Student: The target is flavodoxin from Bacteroidia, and the binder is a nanobody; each chain is numbered sequentially.
Target sequence: MSNTAIIYGSTTGNTENVANQLAGLLNADLFDASTKPTEALIKYDNLILGTSTWGAGDLQDDWEDFISEIDNANLSEKVVGLFGLGDGCNNGDTFVGGMAQIYNVVKDSDCKIVGSVDIESYEFEESDAVVDGKFIGLALDEENQGDLSEERINKWVEQISKELK
Starting nanobody: QVQLVESGGGLVQAGGSLRLSCAASGYLFKAYNMGWFRQAPGKEREGVAAMLSATDRALYADSVKGRFTISRDKGKNTVYLQMDSLKPEDTATYYCAALSGIVRVSRVKQWGQGTQVTVSS
The effects we discuss are what a structure prediction model expects, and real binding may turn out differently.

Student: The starting design is our first reference. Take the Lys30Val/Ser53Leu design, with one replacement in CDR1 and one in CDR2. Claim: it and the reference bind the target about equally. True or false?

Tutor: False; it is predicted to bind much worse, so the reference stays. In the reference, Lys30 packs on the target's Asp71 and forms a salt bridge with it, while Ser53 packs on the target's Asn104 and its backbone hydrogen-bonds to Lys107. The model settles on no clear position for either new side chain. Valine has no charge to offer Asp71, which probably contributes, though the pair can't be separated.

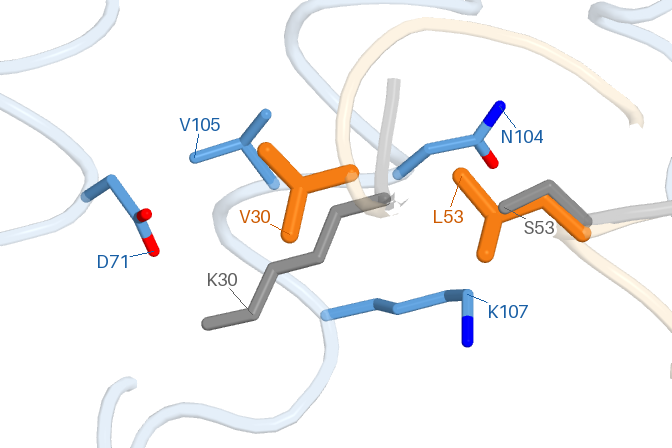
Lys30Val/Ser53Leu laid onto the starting pose, with old side chains gray, new ones orange, and target residues Asp71, Asn104, Val105 and Lys107 blue. Each close-up shows one of several predicted models, with close polar atoms joined by dashes; some don't hold up in repeat predictions, and the text doesn't count them.

Student: When you have a moment, I would like to know how Lys30Tyr/Arg107His compares with the reference in affinity. Position 107 is in CDR3.

Tutor: It falls far short of the reference in the predictions and is not carried forward. Lys30 again gives up its salt bridge with the target's Asp71. Arg107 makes another with Asp93 and packs on Thr94. Neither new side chain is placed with confidence. Tyrosine is neutral and histidine is mostly so at neutral pH, so a likely reason is lost positive charge opposite two acidic residues.

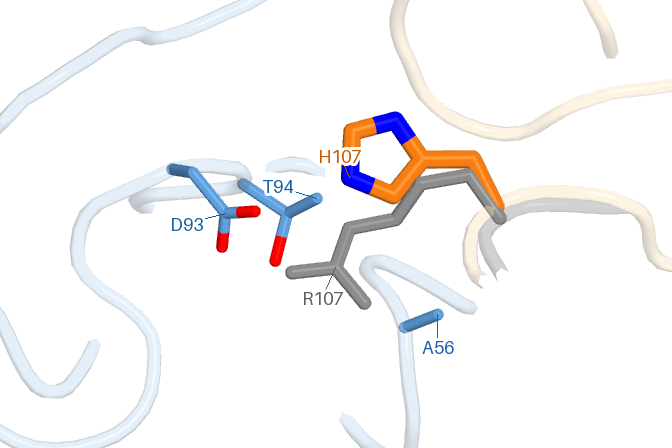
The Arg107His replacement laid onto the starting pose, near target residues Ala56, Asp93 and Thr94.

Student: Next is Ser53Asp/Ile102Val, in CDR2 and CDR3. Is it worse at binding the target than the reference?

Tutor: Yes, much worse, as modelled, and the reference stands. Ser53 sits against the target's Asn104, with its backbone bonded to Lys107; Ile102 packs on Glu126. Both contacts become uncertain. An aspartate near Lys107 might look attractive on charge alone, but the prediction shows no dependable salt bridge. Valine is only a smaller greasy side chain beside an acidic residue. The contacts don't reveal which replacement does the harm.

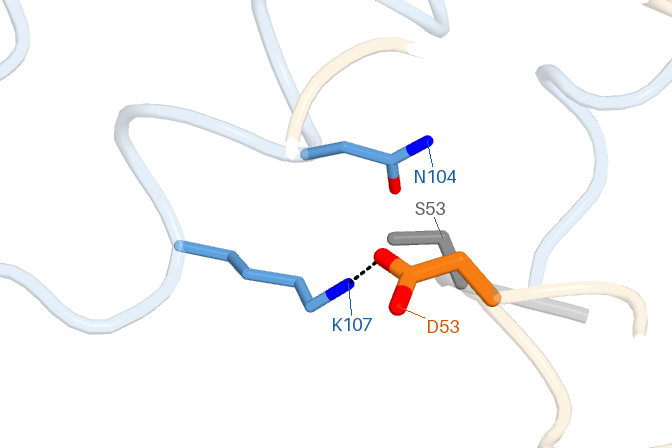
The Ser53Asp replacement near target residues Asn104 and Lys107.

Student: Tell me what Ala54Val/Ser100Leu does to affinity for the target. Ala54 is in CDR2 and Ser100 in CDR3.

Tutor: It lowers it, according to the model, so we keep the reference. Ala54 packs on the target's Tyr103 and hydrogen-bonds to Asn104 through its backbone. Ser100 uses its side chain to hydrogen-bond to the backbone of Ala56. Leucine cannot make that hydrogen bond, and valine is bulkier than alanine; either could matter. Neither new residue has a well-defined placement.

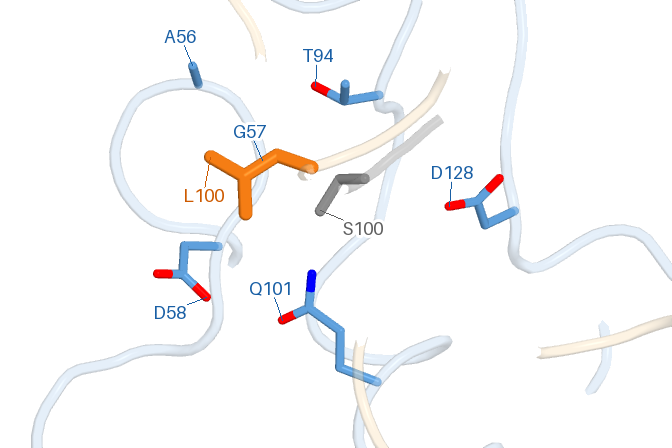
The Ser100Leu replacement near target residues Ala56, Gly57, Asp58, Thr94, Gln101 and Asp128.

Student: Now Ala54Val by itself. Assuming this design were built, would it beat the reference at binding the target?

Tutor: Probably not; it is predicted to fall far short, and the reference is unchanged. This isolates position 54: valine alone is enough for a large predicted loss. Alanine's contacts with the target's Tyr103 and Asn104 are no longer reliably modelled. The simplest inference is that the spot has little room for a larger side chain.

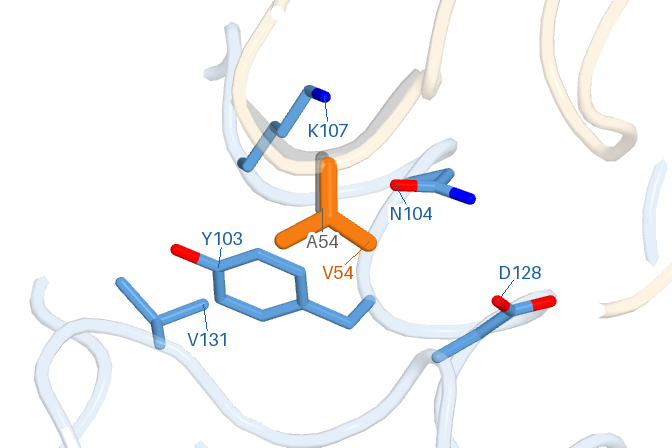
Ala54Val near target residues Tyr103, Asn104, Lys107, Asp128 and Val131.

Student: Lys109Ser is another single replacement, late in CDR3. Claim: this design and the reference bind the target about equally. True or false?

Tutor: False; the model expects weaker binding, and the reference remains in place. Lys109 forms a salt bridge with the target's Glu64. Serine is short and uncharged, so it cannot replace that attraction, and its own position is left unclear. Losing the positive charge is the likely reason.

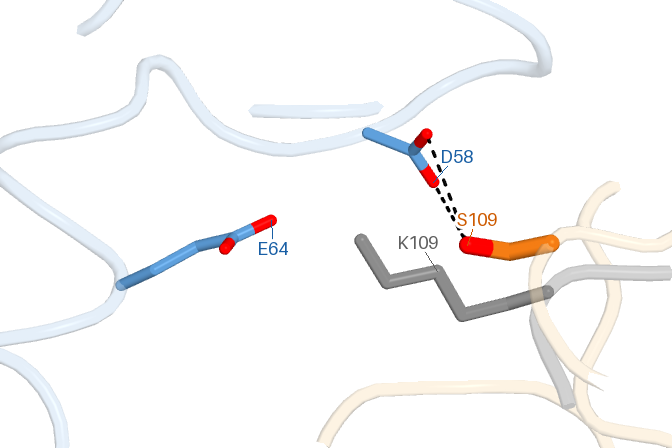
Lys109Ser near target residues Asp58 and Glu64.

Student: How does Asn33Asp/Arg104Met/Arg107Tyr compare with the reference in affinity? That is one CDR1 position and two in CDR3.

Tutor: It falls well short in the predictions, so nothing changes in the reference. Asn33 hydrogen-bonds to the target's Asp128, Arg104 forms salt bridges with Asp93 and Glu125, and Arg107 forms one with Asp93. The design adds a negative charge facing Asp128 and removes two positive charges from an acidic patch. That shift in charge plausibly hurts, but the three effects are not separable, and no new side chain has a trusted position.

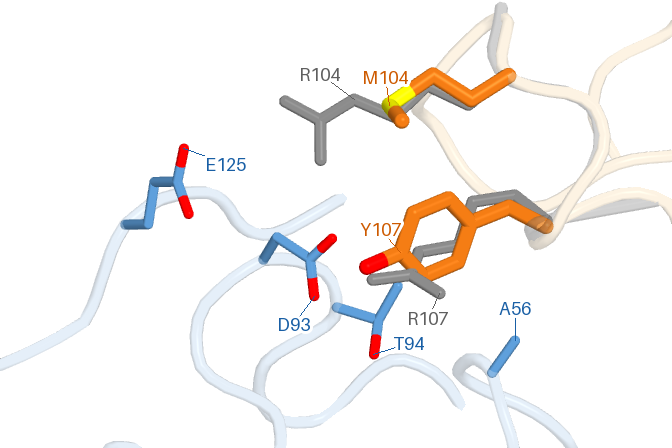
The Arg104Met and Arg107Tyr replacements laid onto the starting pose, near target residues Ala56, Asp93, Thr94 and Glu125.

Student: Is the Asn33Gln/Ser53Leu/Ser100Tyr design worse at binding the target than the reference?

Tutor: Yes, by a large margin in the prediction, and it is set aside. Glutamine keeps the polar amide of Asn33 but is longer, so the hydrogen bond to the target's Asp128 may not carry over. Leucine and tyrosine are also much larger than the serines they replace beside Asn104 and Ala56. Added bulk is a reasonable suspect, but the model gives no firm placement for any of the three.

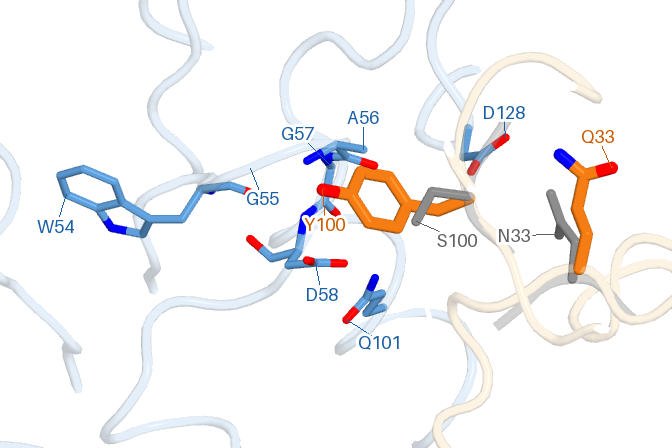
The Asn33Gln and Ser100Tyr replacements laid onto the starting pose, near target residues Trp54, Gly55, Ala56, Gly57, Asp58, Gln101 and Asp128.

Student: Tell me what Ser53Ala, on its own, does to affinity for the target.

Tutor: It leaves it about unchanged, as predicted, and the reference is kept. Ala53 still packs on the target's Asn104, and its backbone still hydrogen-bonds to Lys107. The serine hydroxyl therefore seems dispensable, since the backbone makes that bond. Elsewhere, Arg104 loses its salt bridge with Glu125, without a clear predicted cost.

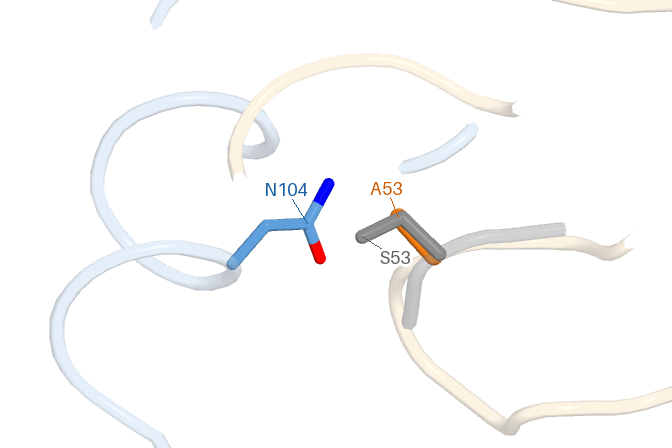
Ser53Ala near target residue Asn104.

Student: Consider Ser53Thr/Ala54Val, two neighbours in CDR2. If this design were built, would it beat the reference?

Tutor: Most likely not; the model puts it far behind, and the reference holds. Ala54Val alone already brings a large predicted loss, so it can account for this result. What threonine adds at 53 stays unknown. The earlier contacts with the target's Tyr103, Asn104 and Lys107 are no longer modelled with confidence.

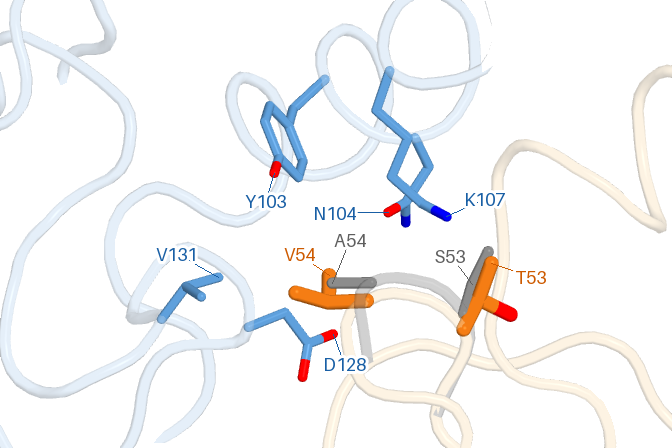
Ser53Thr/Ala54Val near target residues Tyr103, Asn104, Lys107, Asp128 and Val131.

Student: Claim: the Ser53Ile/Gly101Gln design and the reference bind the target about equally. True or false? Gly101 is in CDR3.

Tutor: False; it is predicted to bind much worse and is dropped. Gly101 has no side chain, and its backbone hydrogen-bonds to the target's Asp128. Glutamine adds length there, while isoleucine adds greasy bulk at 53. Either may disturb the fit, but neither is tested alone, and neither settles into a clear position.

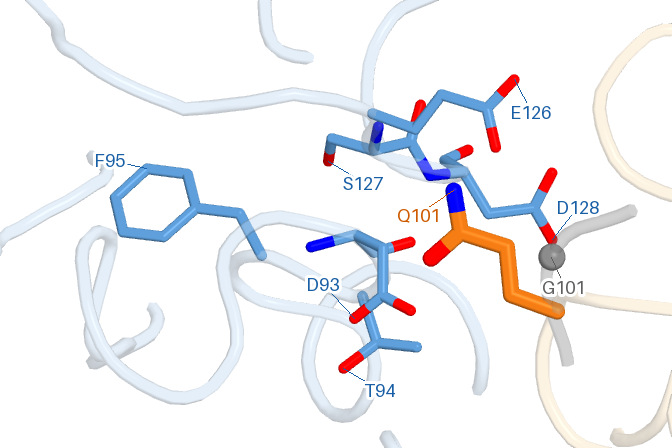
The Gly101Gln replacement near target residues Asp93, Thr94, Phe95, Glu126, Ser127 and Asp128.

Student: I would like to know how Ala31Lys/Gly101Thr/Ile102Leu compares with the reference in affinity. Ala31 is in CDR1.

Tutor: It falls far below the reference in the model's ranking, so the reference is retained. Ala31 packs on the target's Gln101, and its backbone hydrogen-bonds to Asn104. Lysine is far larger, and threonine puts a side chain where Gly101 has none. Leucine stays greasy beside Glu126. Size at 31 and 101 is a plausible problem, though the new contacts are too uncertain to assign blame.

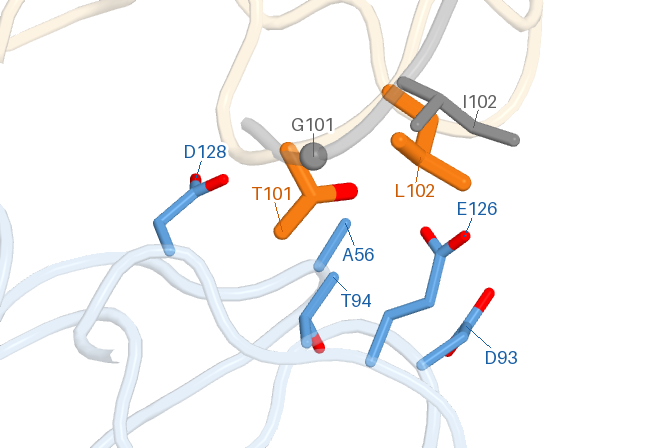
The Gly101Thr and Ile102Leu replacements laid onto the starting pose, near target residues Ala56, Asp93, Thr94, Glu126 and Asp128.

Student: Is Gly101Arg/Arg104Ser worse at binding the target than the reference? It removes one arginine from CDR3 and adds another.

Tutor: Yes, much worse in the prediction, and the reference stays put. Arg104 forms salt bridges with the target's Asp93 and Glu125, which serine cannot do. The new arginine at 101 keeps the overall charge, but the model finds no dependable partner for it. Where the charge sits probably matters as well as how much there is.

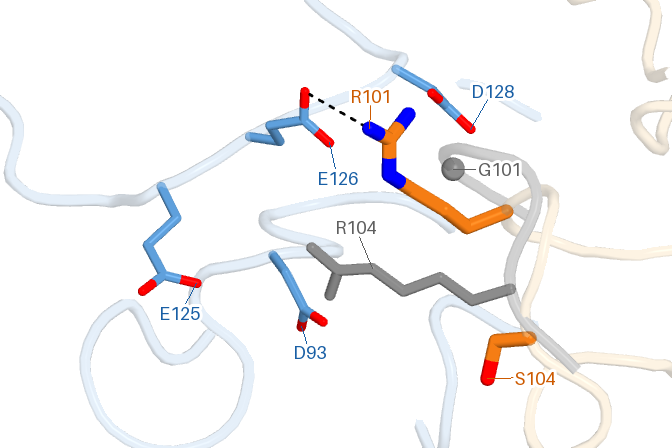
Gly101Arg/Arg104Ser near target residues Asp93, Glu125, Glu126 and Asp128.

Student: Tell me what Ser53Ala/Ile102Arg does to affinity for the target.

Tutor: It raises it, by the model's estimate, and this design becomes the new reference. Ala53 keeps the packing on the target's Asn104 and the backbone bond to Lys107. At 102, isoleucine's packing on Glu126 gives way to a salt bridge between arginine and that same residue. Because Ser53Ala alone comes out about even, Ile102Arg is the likelier source of the gain: a positive charge suits an acidic neighbour better than a greasy side chain does.

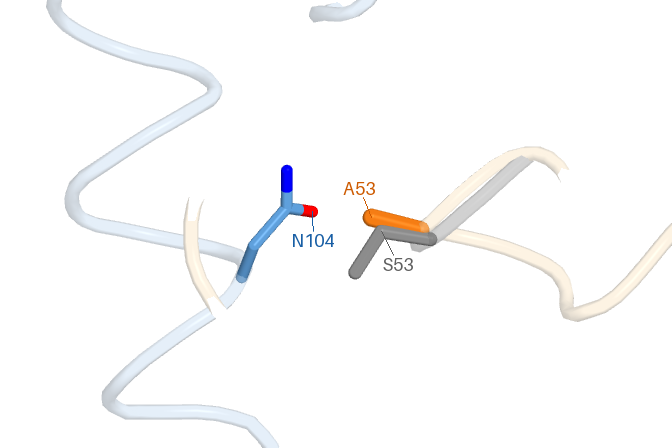
The Ser53Ala replacement near target residue Asn104.

Student: Building on that, take Tyr32Phe/Ser100Val/Ser106Asp, one replacement in CDR1 and two in CDR3. Would this design beat the new reference?

Tutor: Most likely yes; it is predicted to bind better, and it takes over as the reference. Tyr32 hydrogen-bonds to the target's Asp58 and Gln101; Phe32 loses those bonds but still packs on Gln101. Ser100 trades its bond to Ala56 for valine's packing on Gly57. Position 106 has little contact before and none that is steady after. Arg107's packing on Thr94 and Lys109's salt bridge with Glu64 also disappear. On balance the listed contacts shrink, so they don't explain the gain, and no single replacement earns the credit.

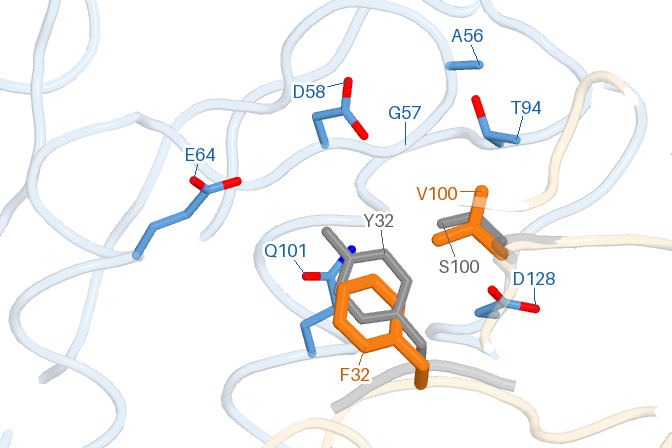
The Tyr32Phe and Ser100Val replacements near target residues Ala56, Gly57, Asp58, Glu64, Thr94, Gln101 and Asp128.

Student: Now Arg57Glu, in CDR2, made on that latest reference. Claim: the two bind the target about equally. True or false?

Tutor: False; it is predicted to bind better and becomes the reference. Yet neither Arg57 nor Glu57 has a steady contact with the target, so the contacts offer no explanation. The replacement reverses a charge, but linking that to the gain would be a guess.

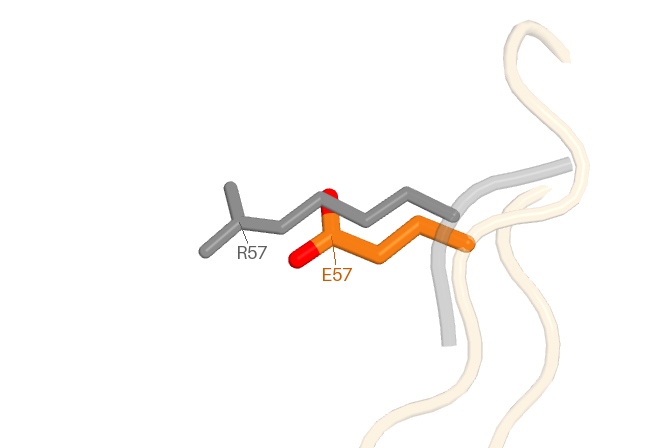
Arg57Glu, with no target residue close enough to be drawn.

Student: Which design is the best overall, then?

Tutor: The last one, carrying Tyr32Phe, Ser53Ala, Arg57Glu, Ser100Val, Ile102Arg and Ser106Asp. It is predicted to bind far better than the start, with moderate confidence in its interface.
Final nanobody: QVQLVESGGGLVQAGGSLRLSCAASGYLFKAFNMGWFRQAPGKEREGVAAMLAATDEALYADSVKGRFTISRDKGKNTVYLQMDSLKPEDTATYYCAALVGRVRVDRVKQWGQGTQVTVSS

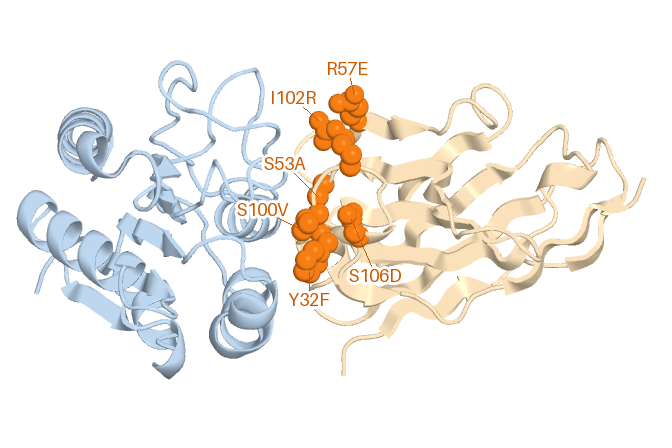
The whole final complex, with the target pale blue, the nanobody pale orange, and the side chains that differ from the start shown as orange spheres.

Student: What does this target want from a binder?

Tutor: The predictions favor positive charge placed opposite its acidic residues. Lys30 faces Asp71, Arg102 faces Glu126, and Arg104 and Arg107 both face Asp93. Designs that lose the charge at 30, 104 or 107 all fare much worse, though always alongside other replacements. Lys109 is worth keeping, since serine alone costs affinity in the model, even though the final design no longer shows its salt bridge.

They also favor small residues where the nanobody's backbone does the bonding. Ala54 is the clearest case, because valine alone is harmful. Alanine works at 53, and larger or charged residues there appear only in losing combinations. Ala31 and Gly101 are best left small, with the same caution about combined replacements. Asn33 is best kept facing Asp128.

Position 32 accepts an aromatic ring without its hydroxyl, and 100 accepts valine, at least together. Avoid bulk at 54, avoid giving up positive charge beside the acidic patch, and don't expect contacts to explain everything: the gain at 57 has no visible cause.